User: The target is ZapA, a cell division protein from Synergistota, and the binder is a nanobody.

Target sequence: MTSSLRDVTIKVGRSVYHVRTSLDDESLLRVTTLMAEFTGELEHTLDQEKILLLLCLQLGWTLERIRSKIDGISEELEEQ

Starting nanobody: QVQLQESGGGLVQAGGSLRLSCAASGNYFEFFAMGWYRQAPGKERELVASITSDGSTNYADSVKGRFTISRDNAKNTVYLQMNSLKPEDTAVYYCAALPEVVLEDSDGRLVYALYWGQGTQVTVSS

Co-folded model of the target and the binder:
Amino acid sequence: MTSSLRDVTIKVGRSVYHVRTSLDDESLLRVTTLMAEFTGELEHTLDQEKILLLLCLQLGWTLERIRSKIDGISEELEEQ
Amino acid sequence: QVQLQESGGGLVQAGGSLRLSCAASGNYFEFFAMGWYRQAPGKERELVASITSDGSTNYADSVKGRFTISRDNAKNTVYLQMNSLKPEDTAVYYCAALPEVVLEDSDGRLVYALYWGQGTQVTVSS
Repeated sequence: MTSSLRDVTIKVGRSVYHVRTSLDDESLLRVTTLMAEFTGELEHTLDQEKILLLLCLQLGWTLERIRSKIDGISEELEEQ
Repeated sequence: QVQLQESGGGLVQAGGSLRLSCAASGNYFEFFAMGWYRQAPGKERELVASITSDGSTNYADSVKGRFTISRDNAKNTVYLQMNSLKPEDTAVYYCAALPEVVLEDSDGRLVYALYWGQGTQVTVSS
């Protein structure tokens, strides 16, 4: 399907953002749910900039771990 | 969001054992570090044990060799096996979901825990 932009609102930590996105509703819900779980109770204790920094690092670290696992599986398959 | 629920606390004689459990809700448990903290009356909450998402563990010096932290990602649960209990182990024990990345700035650590449980009382009688 074509990825057209549409207006949505997204809450991250303390802030609500008005943006245009190509994500469909299901994908947007999954991404925002993921971000909310990794934010936790920090919206009551940290300013928004620090919340965003920690979220970026946590997600980046998680992504790198997943990539490393995929690389390991690919190596095992090539050795078969 | 994520909720943490401890169980397994209680009264035990010195030298005895207890196993604490912490059940977590949410969809991404396997990507969090988990920890057990404790707080005795009049004292600050202290880290007892932690376990990373890939299973690496760390322990406070006061519990090394006596306590074992473990996790079961299929059940969204973390455990604390407490052996050779001493009266000094008496405290409220809290489960915590921890960030995998620890950051500090000039003012100290940015975050200690993402989520806390309600706590379970452990009392060790002499």

What is the site like?

Expert: It is mostly helical, mixing hydrophobic ZapA residues such as F38, L54 and W61 with charged ones such as E37, K50 and R65. Every structure and binding outcome here is predicted from a modelled interface, not measured. Numbering runs sequentially along each chain, without an antibody scheme. Each variant carries swaps in the nanobody and is compared with the parent, the best design so far.

User: What happens with F32->L in CDR1 and S53->E in CDR2?

Expert: The variant ranks about level, so the parent stays. L32 keeps contact with target F38 but loses E37. E53 replaces a hydrogen bond to target R65 with a salt bridge and also hydrogen-bonds to W61. The loss and gains may offset each other.

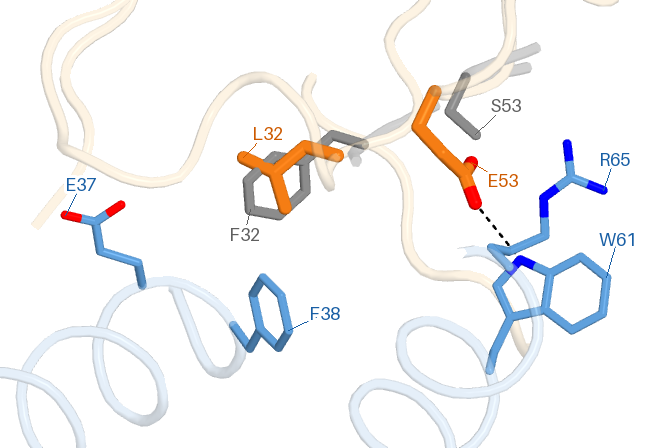
S53->E and F32->L near target E37, F38, W61 and R65, with old side chains gray, new ones orange and target residues blue. Each close-up shows one of several predicted models, with close polar atoms joined by dashes; only those that persist from model to model count as bonds in the text.

User: And Y28->F in CDR1 with D105->Q in CDR3?

Expert: Predicted affinity is essentially unchanged, and neither swap is kept. Like tyrosine, F28 lies against target L34, E37 and F38, though its backbone hydrogen bond goes. Q105 gives up the salt bridge to target K50, which seems dispensable.

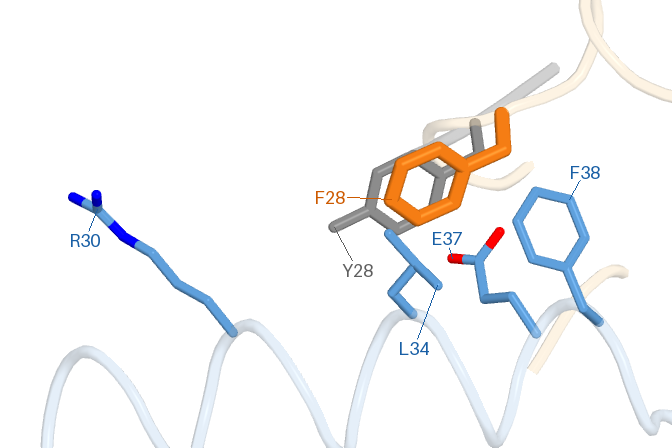
Y28->F beside target R30, L34, E37 and F38.

User: What about G26->N in CDR1 with D105->W?

Expert: It scores alongside the parent, which stays. Position 26 still only grazes target E37, while W105 rests against target K50 in place of the salt bridge. Again, the charge at 105 appears unnecessary.

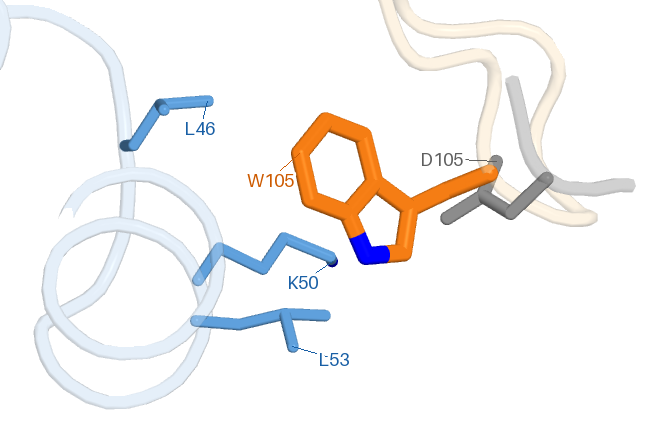
D105->W with target L46, K50 and L53.

User: How do L103->I and Y115->W, both in CDR3, fare?

Expert: This variant ranks better and becomes the parent. I103 keeps target L54, exchanging L53 and L57 for K50. W115 preserves tyrosine's hydrogen bond to the target E37 backbone and its contacts with E37 and G40, and the larger ring also reaches E41. That wider coverage may help, though the swaps are not separated.

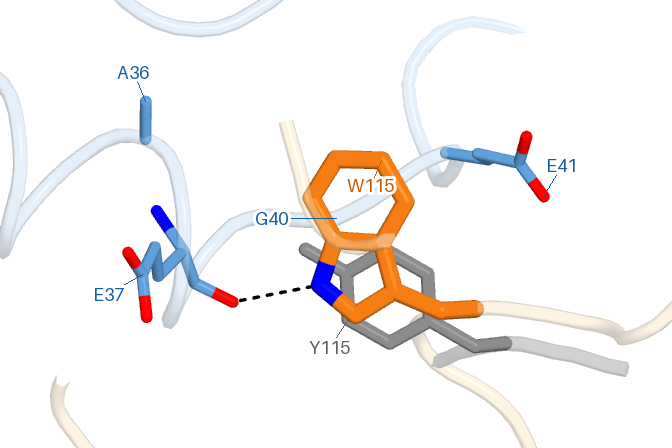
Y115->W beside target A36, E37, G40 and E41.

User: What do G26->D and I103->R do?

Expert: They bring a large predicted loss. D26 puts a negative charge near target E37, and binder N27 and Y28 lose their hydrogen bonds to it. R103 makes no lasting contact where isoleucine met target K50 and L54. Repulsion and lost packing could both contribute.

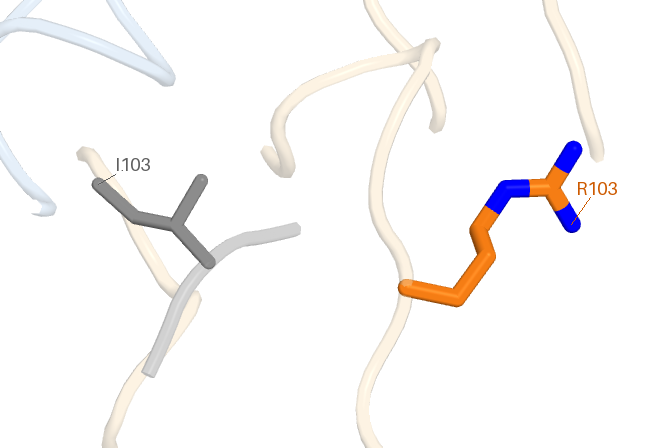
I103->R, with the old binder overlaid on the new pose and no target residue near enough to draw.

User: And E104->R in CDR3 with W115->Y?

Expert: The pair scores below the parent. R104 loses the backbone hydrogen bond to target K50, and the smaller Y115 no longer reaches target E41. Binder E100 regains hydrogen bonds to target Q58 and W61, apparently without compensating.

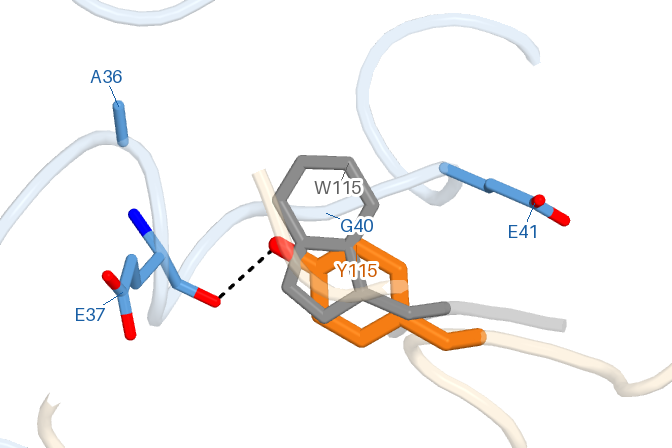
W115->Y near target A36, E37, G40 and E41.

User: What about G26->L with the CDR3 swaps P99->N and W115->K?

Expert: Predicted affinity is far lower. L26 gains contact with target E37, and N99 meets target Q58 as proline does. K115, however, only skims target E41, losing the ring's packing and hydrogen bond, while binder Y28 leaves target E37 and F38. Those aromatic losses are a plausible cause.

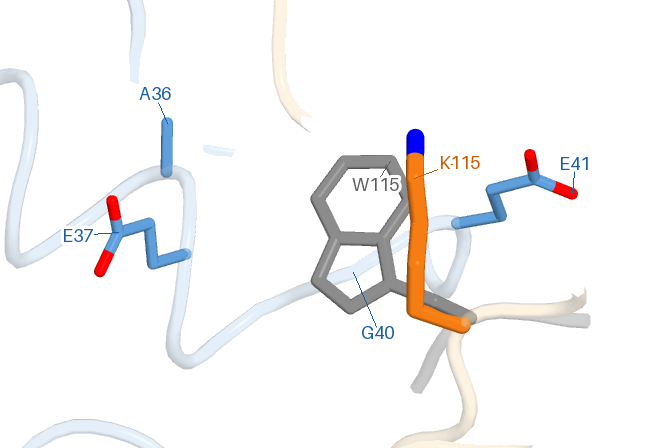
W115->K with target A36, E37, G40 and E41.

User: How about E100->N, I103->P and W115->Y, all in CDR3?

Expert: That combination ranks worse. N100 stays against target W61 and adds a backbone hydrogen bond to Q58. P103 keeps target L54 but drops K50, and Y115 drops target E41, so reduced packing may outweigh the new bond.

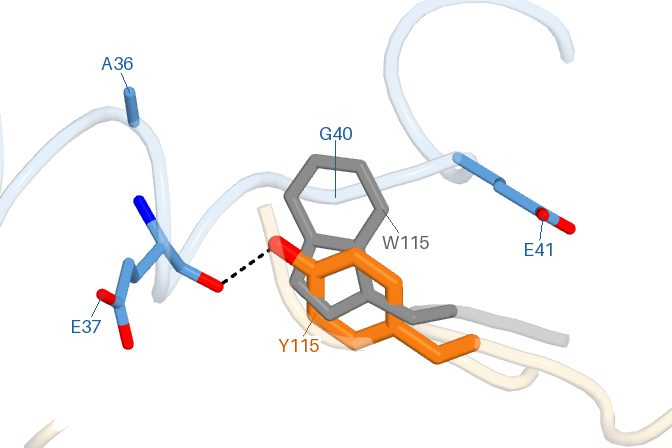
W115->Y alongside target A36, E37, G40 and E41.

User: And E100->D with W115->Y?

Expert: The result is a predicted loss. D100 likewise keeps target W61 and gains a backbone bond to Q58, while Y115 misses target E41. Each variant restoring tyrosine falls behind, suggesting that tryptophan matters, although other swaps always accompany it.

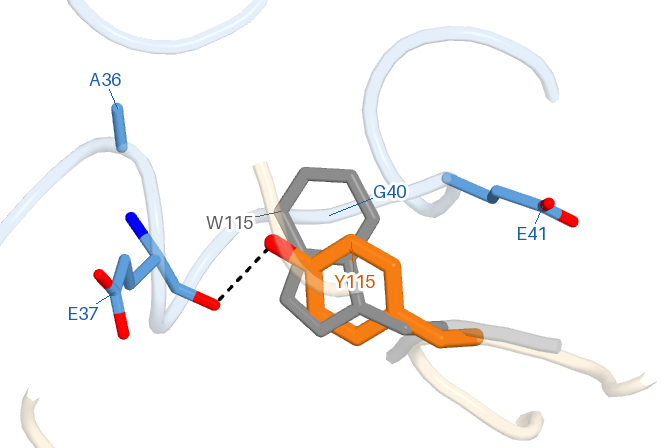
W115->Y and nearby target A36, E37, G40 and E41.

User: What comes of Y28->Q and F32->N?

Expert: They score far below the parent. Q28 still meets target E37 and F38 but loses L34. N32 hardly reaches target F38, where phenylalanine covers both E37 and F38. Polar amides probably replace rings poorly on this largely hydrophobic patch.

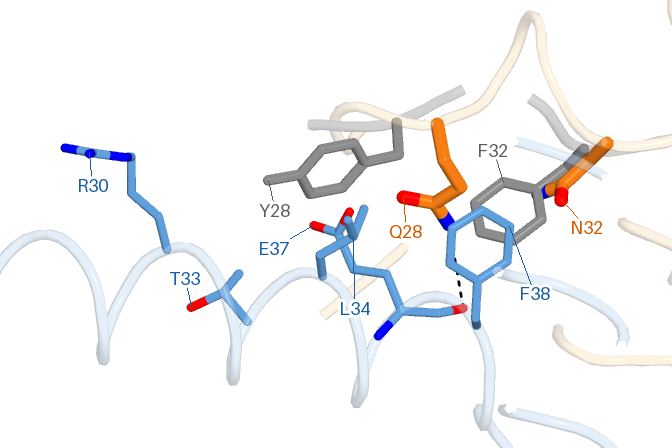
Y28->Q and F32->N near target T33, L34, E37 and F38.

User: Suppose F32->N comes with E100->P instead?

Expert: This also ranks far worse. P100 keeps target W61 and adds Q58, but N32 again loses the ring's packing. Binder F31 also leaves target F38, and binder V101 leaves target W61. The shared asparagine is a likely contributor.

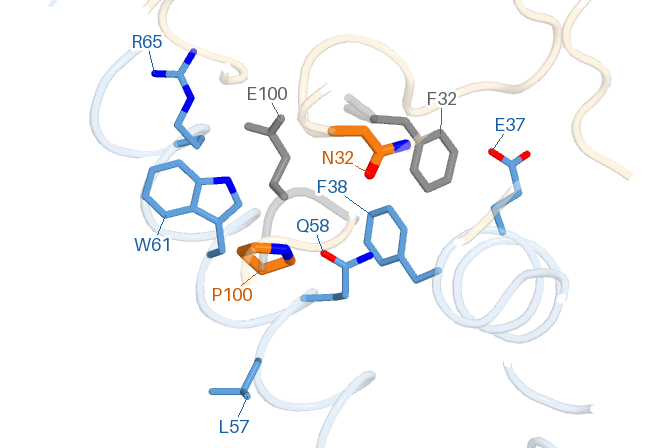
E100->P and F32->N with target E37, F38, Q58 and W61.

User: What about N27->Y in CDR1 and L114->K in CDR3?

Expert: Predicted affinity drops sharply. Y27 retains the backbone hydrogen bond to target E37 but loses the side-chain one. K114 keeps its backbone pairing with target E41 yet loses leucine's contacts with F38 and L42, a nonpolar surface that probably disfavors a charge.

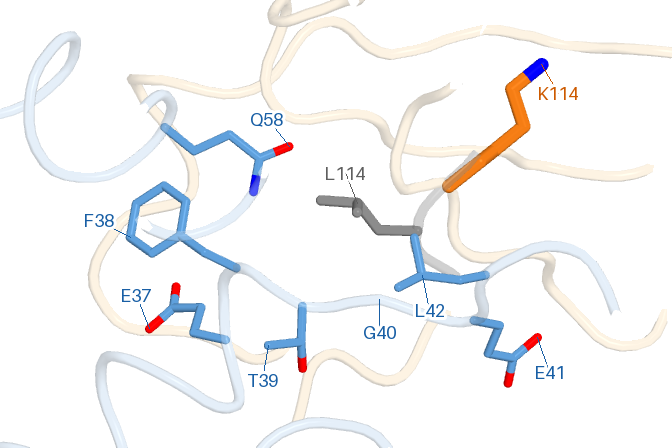
L114->K near target F38, E41, L42 and Q58.

User: How do Y28->F, S53->V and P99->S fare?

Expert: They give a predicted gain, and all three enter the parent. F28 keeps target L34 and E37 while exchanging F38 for T33. V53 leans on target R65 instead of hydrogen-bonding to it, and neighboring binder D54 gains salt bridges to target R65 and K69. S99 maintains contact with target Q58. The bridges may help, but no single swap can take credit.

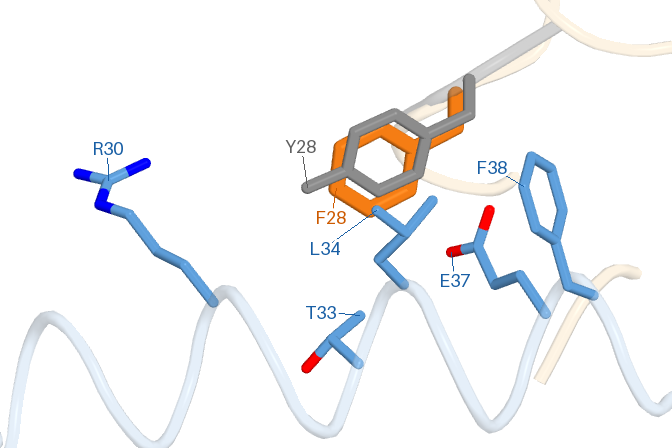
Y28->F beside target T33, L34, E37 and F38.

User: And G26->T with L114->H?

Expert: The variant scores far below its parent. T26 gains a hydrogen bond to target E37, but binder N27 loses its own. H114, like lysine, preserves backbone pairing with target E41 while losing F38 and L42, hinting that this position needs a hydrophobic side chain.

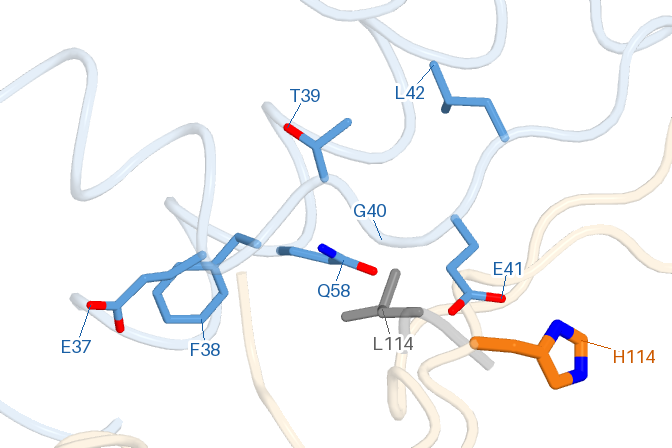
L114->H with target F38, E41, L42 and Q58.

User: What happens with F31->L in CDR1 and A113->I in CDR3?

Expert: Predicted affinity is higher, making this the parent. L31 keeps target F38 but loses T62, and I113 only brushes target L42, as alanine does. Binder N27 gains contact with target T33, but the contacts do not clearly explain the improvement.

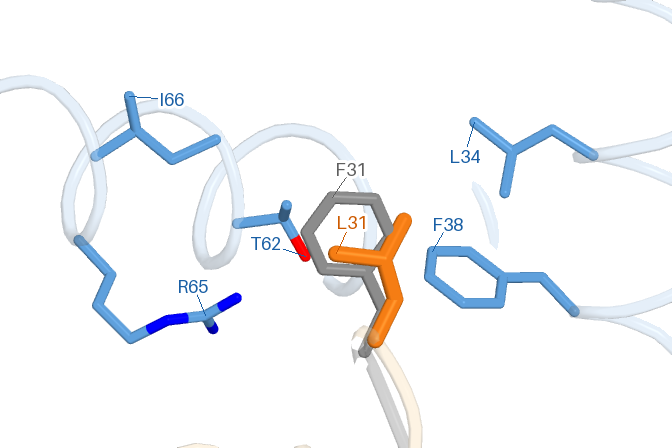
F31->L near target L34, F38, T62 and I66.

User: How about G26->R and N27->T?

Expert: Together they rank worse. Despite its opposite charge, R26 engages target E37 no more than glycine does. T27 keeps a side-chain hydrogen bond to target E37 but loses the backbone bond and the T33 contact, which may explain the drop.

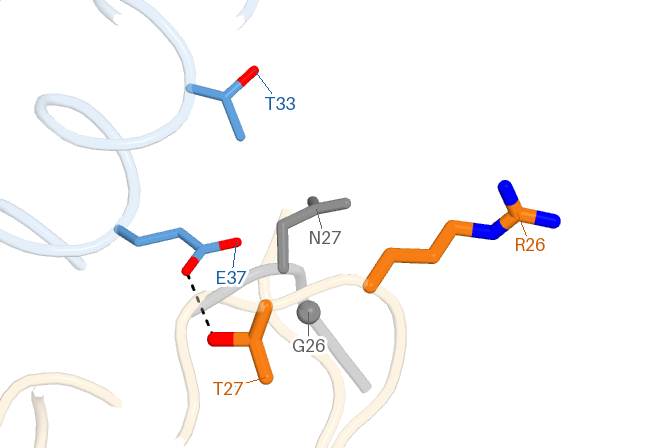
N27->T and G26->R beside target T33 and E37.

User: What do I103->L, S106->D and W115->K do in CDR3?

Expert: The predicted loss is large. L103 keeps target L54 but loses K50. Position 106, previously in marginal contact, forms a salt bridge with target K50 but sits near the like-charged target D47. K115 forms one with target E41 while losing E37 and G40, and binder N27 loses its bonds to target E37. The new charge pairs seem a poor substitute.

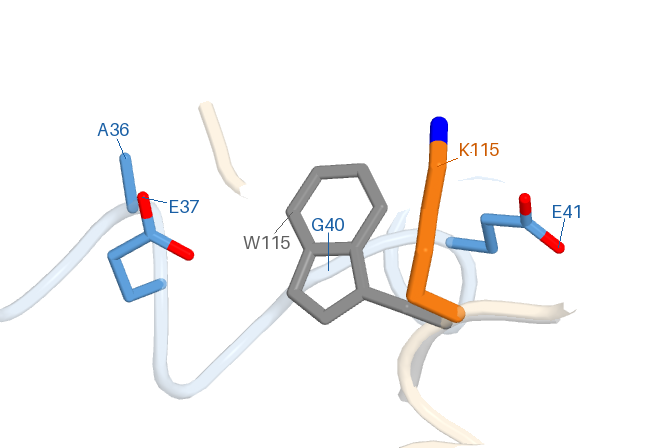
W115->K beside target A36, E37, G40 and E41.

User: And F32->M with D105->G?

Expert: This ranks far worse, so the parent stays. M32 keeps target E37 but loses F38, and binder W116 loses a backbone hydrogen bond to target E41. Position 105 scarcely contacts the target before or after. That points toward the missing ring, though glycine could also loosen CDR3.

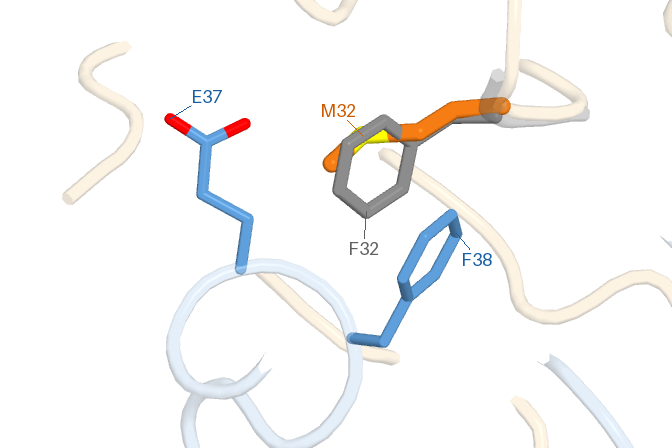
F32->M with target E37 and F38.

User: Which design is best overall?

Expert: The one carrying Y28->F, F31->L, S53->V, P99->S, L103->I, A113->I and Y115->W. It ranks far better than the start, and its interface is predicted with confidence.

Final sequence: QVQLQESGGGLVQAGGSLRLSCAASGNFFELFAMGWYRQAPGKERELVASITVDGSTNYADSVKGRFTISRDNAKNTVYLQMNSLKPEDTAVYYCAALSEVVIEDSDGRLVYILWWGQGTQVTVSS

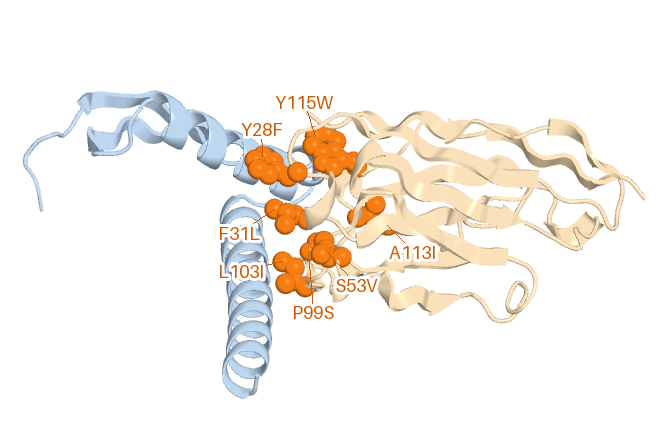
The final complex, with the target pale blue, the binder pale orange and side chains differing from the start as orange spheres.

User: What does this target want from a binder?

Expert: The predictions favor hydrophobic coverage of the target from L34 to L42, secured by hydrogen bonds to E37 and E41. On the binder, that means asparagine at 27, aromatic rings at 28 and 32, leucine at 114 and tryptophan at 115, while leucine suffices at 31. Binder V101 and I103 add nonpolar contact around target L54, and binder D54 pairs with target R65 and K69.

Because the swaps come in groups, these preferences are inferences. The predictions disfavor replacing the rings at 28 and 32 with amides, putting lysine or histidine at 114, placing positive charges at 103 or 115, and adding acids beside target E37 or D47. They favor preserving existing packing over trading it for a salt bridge.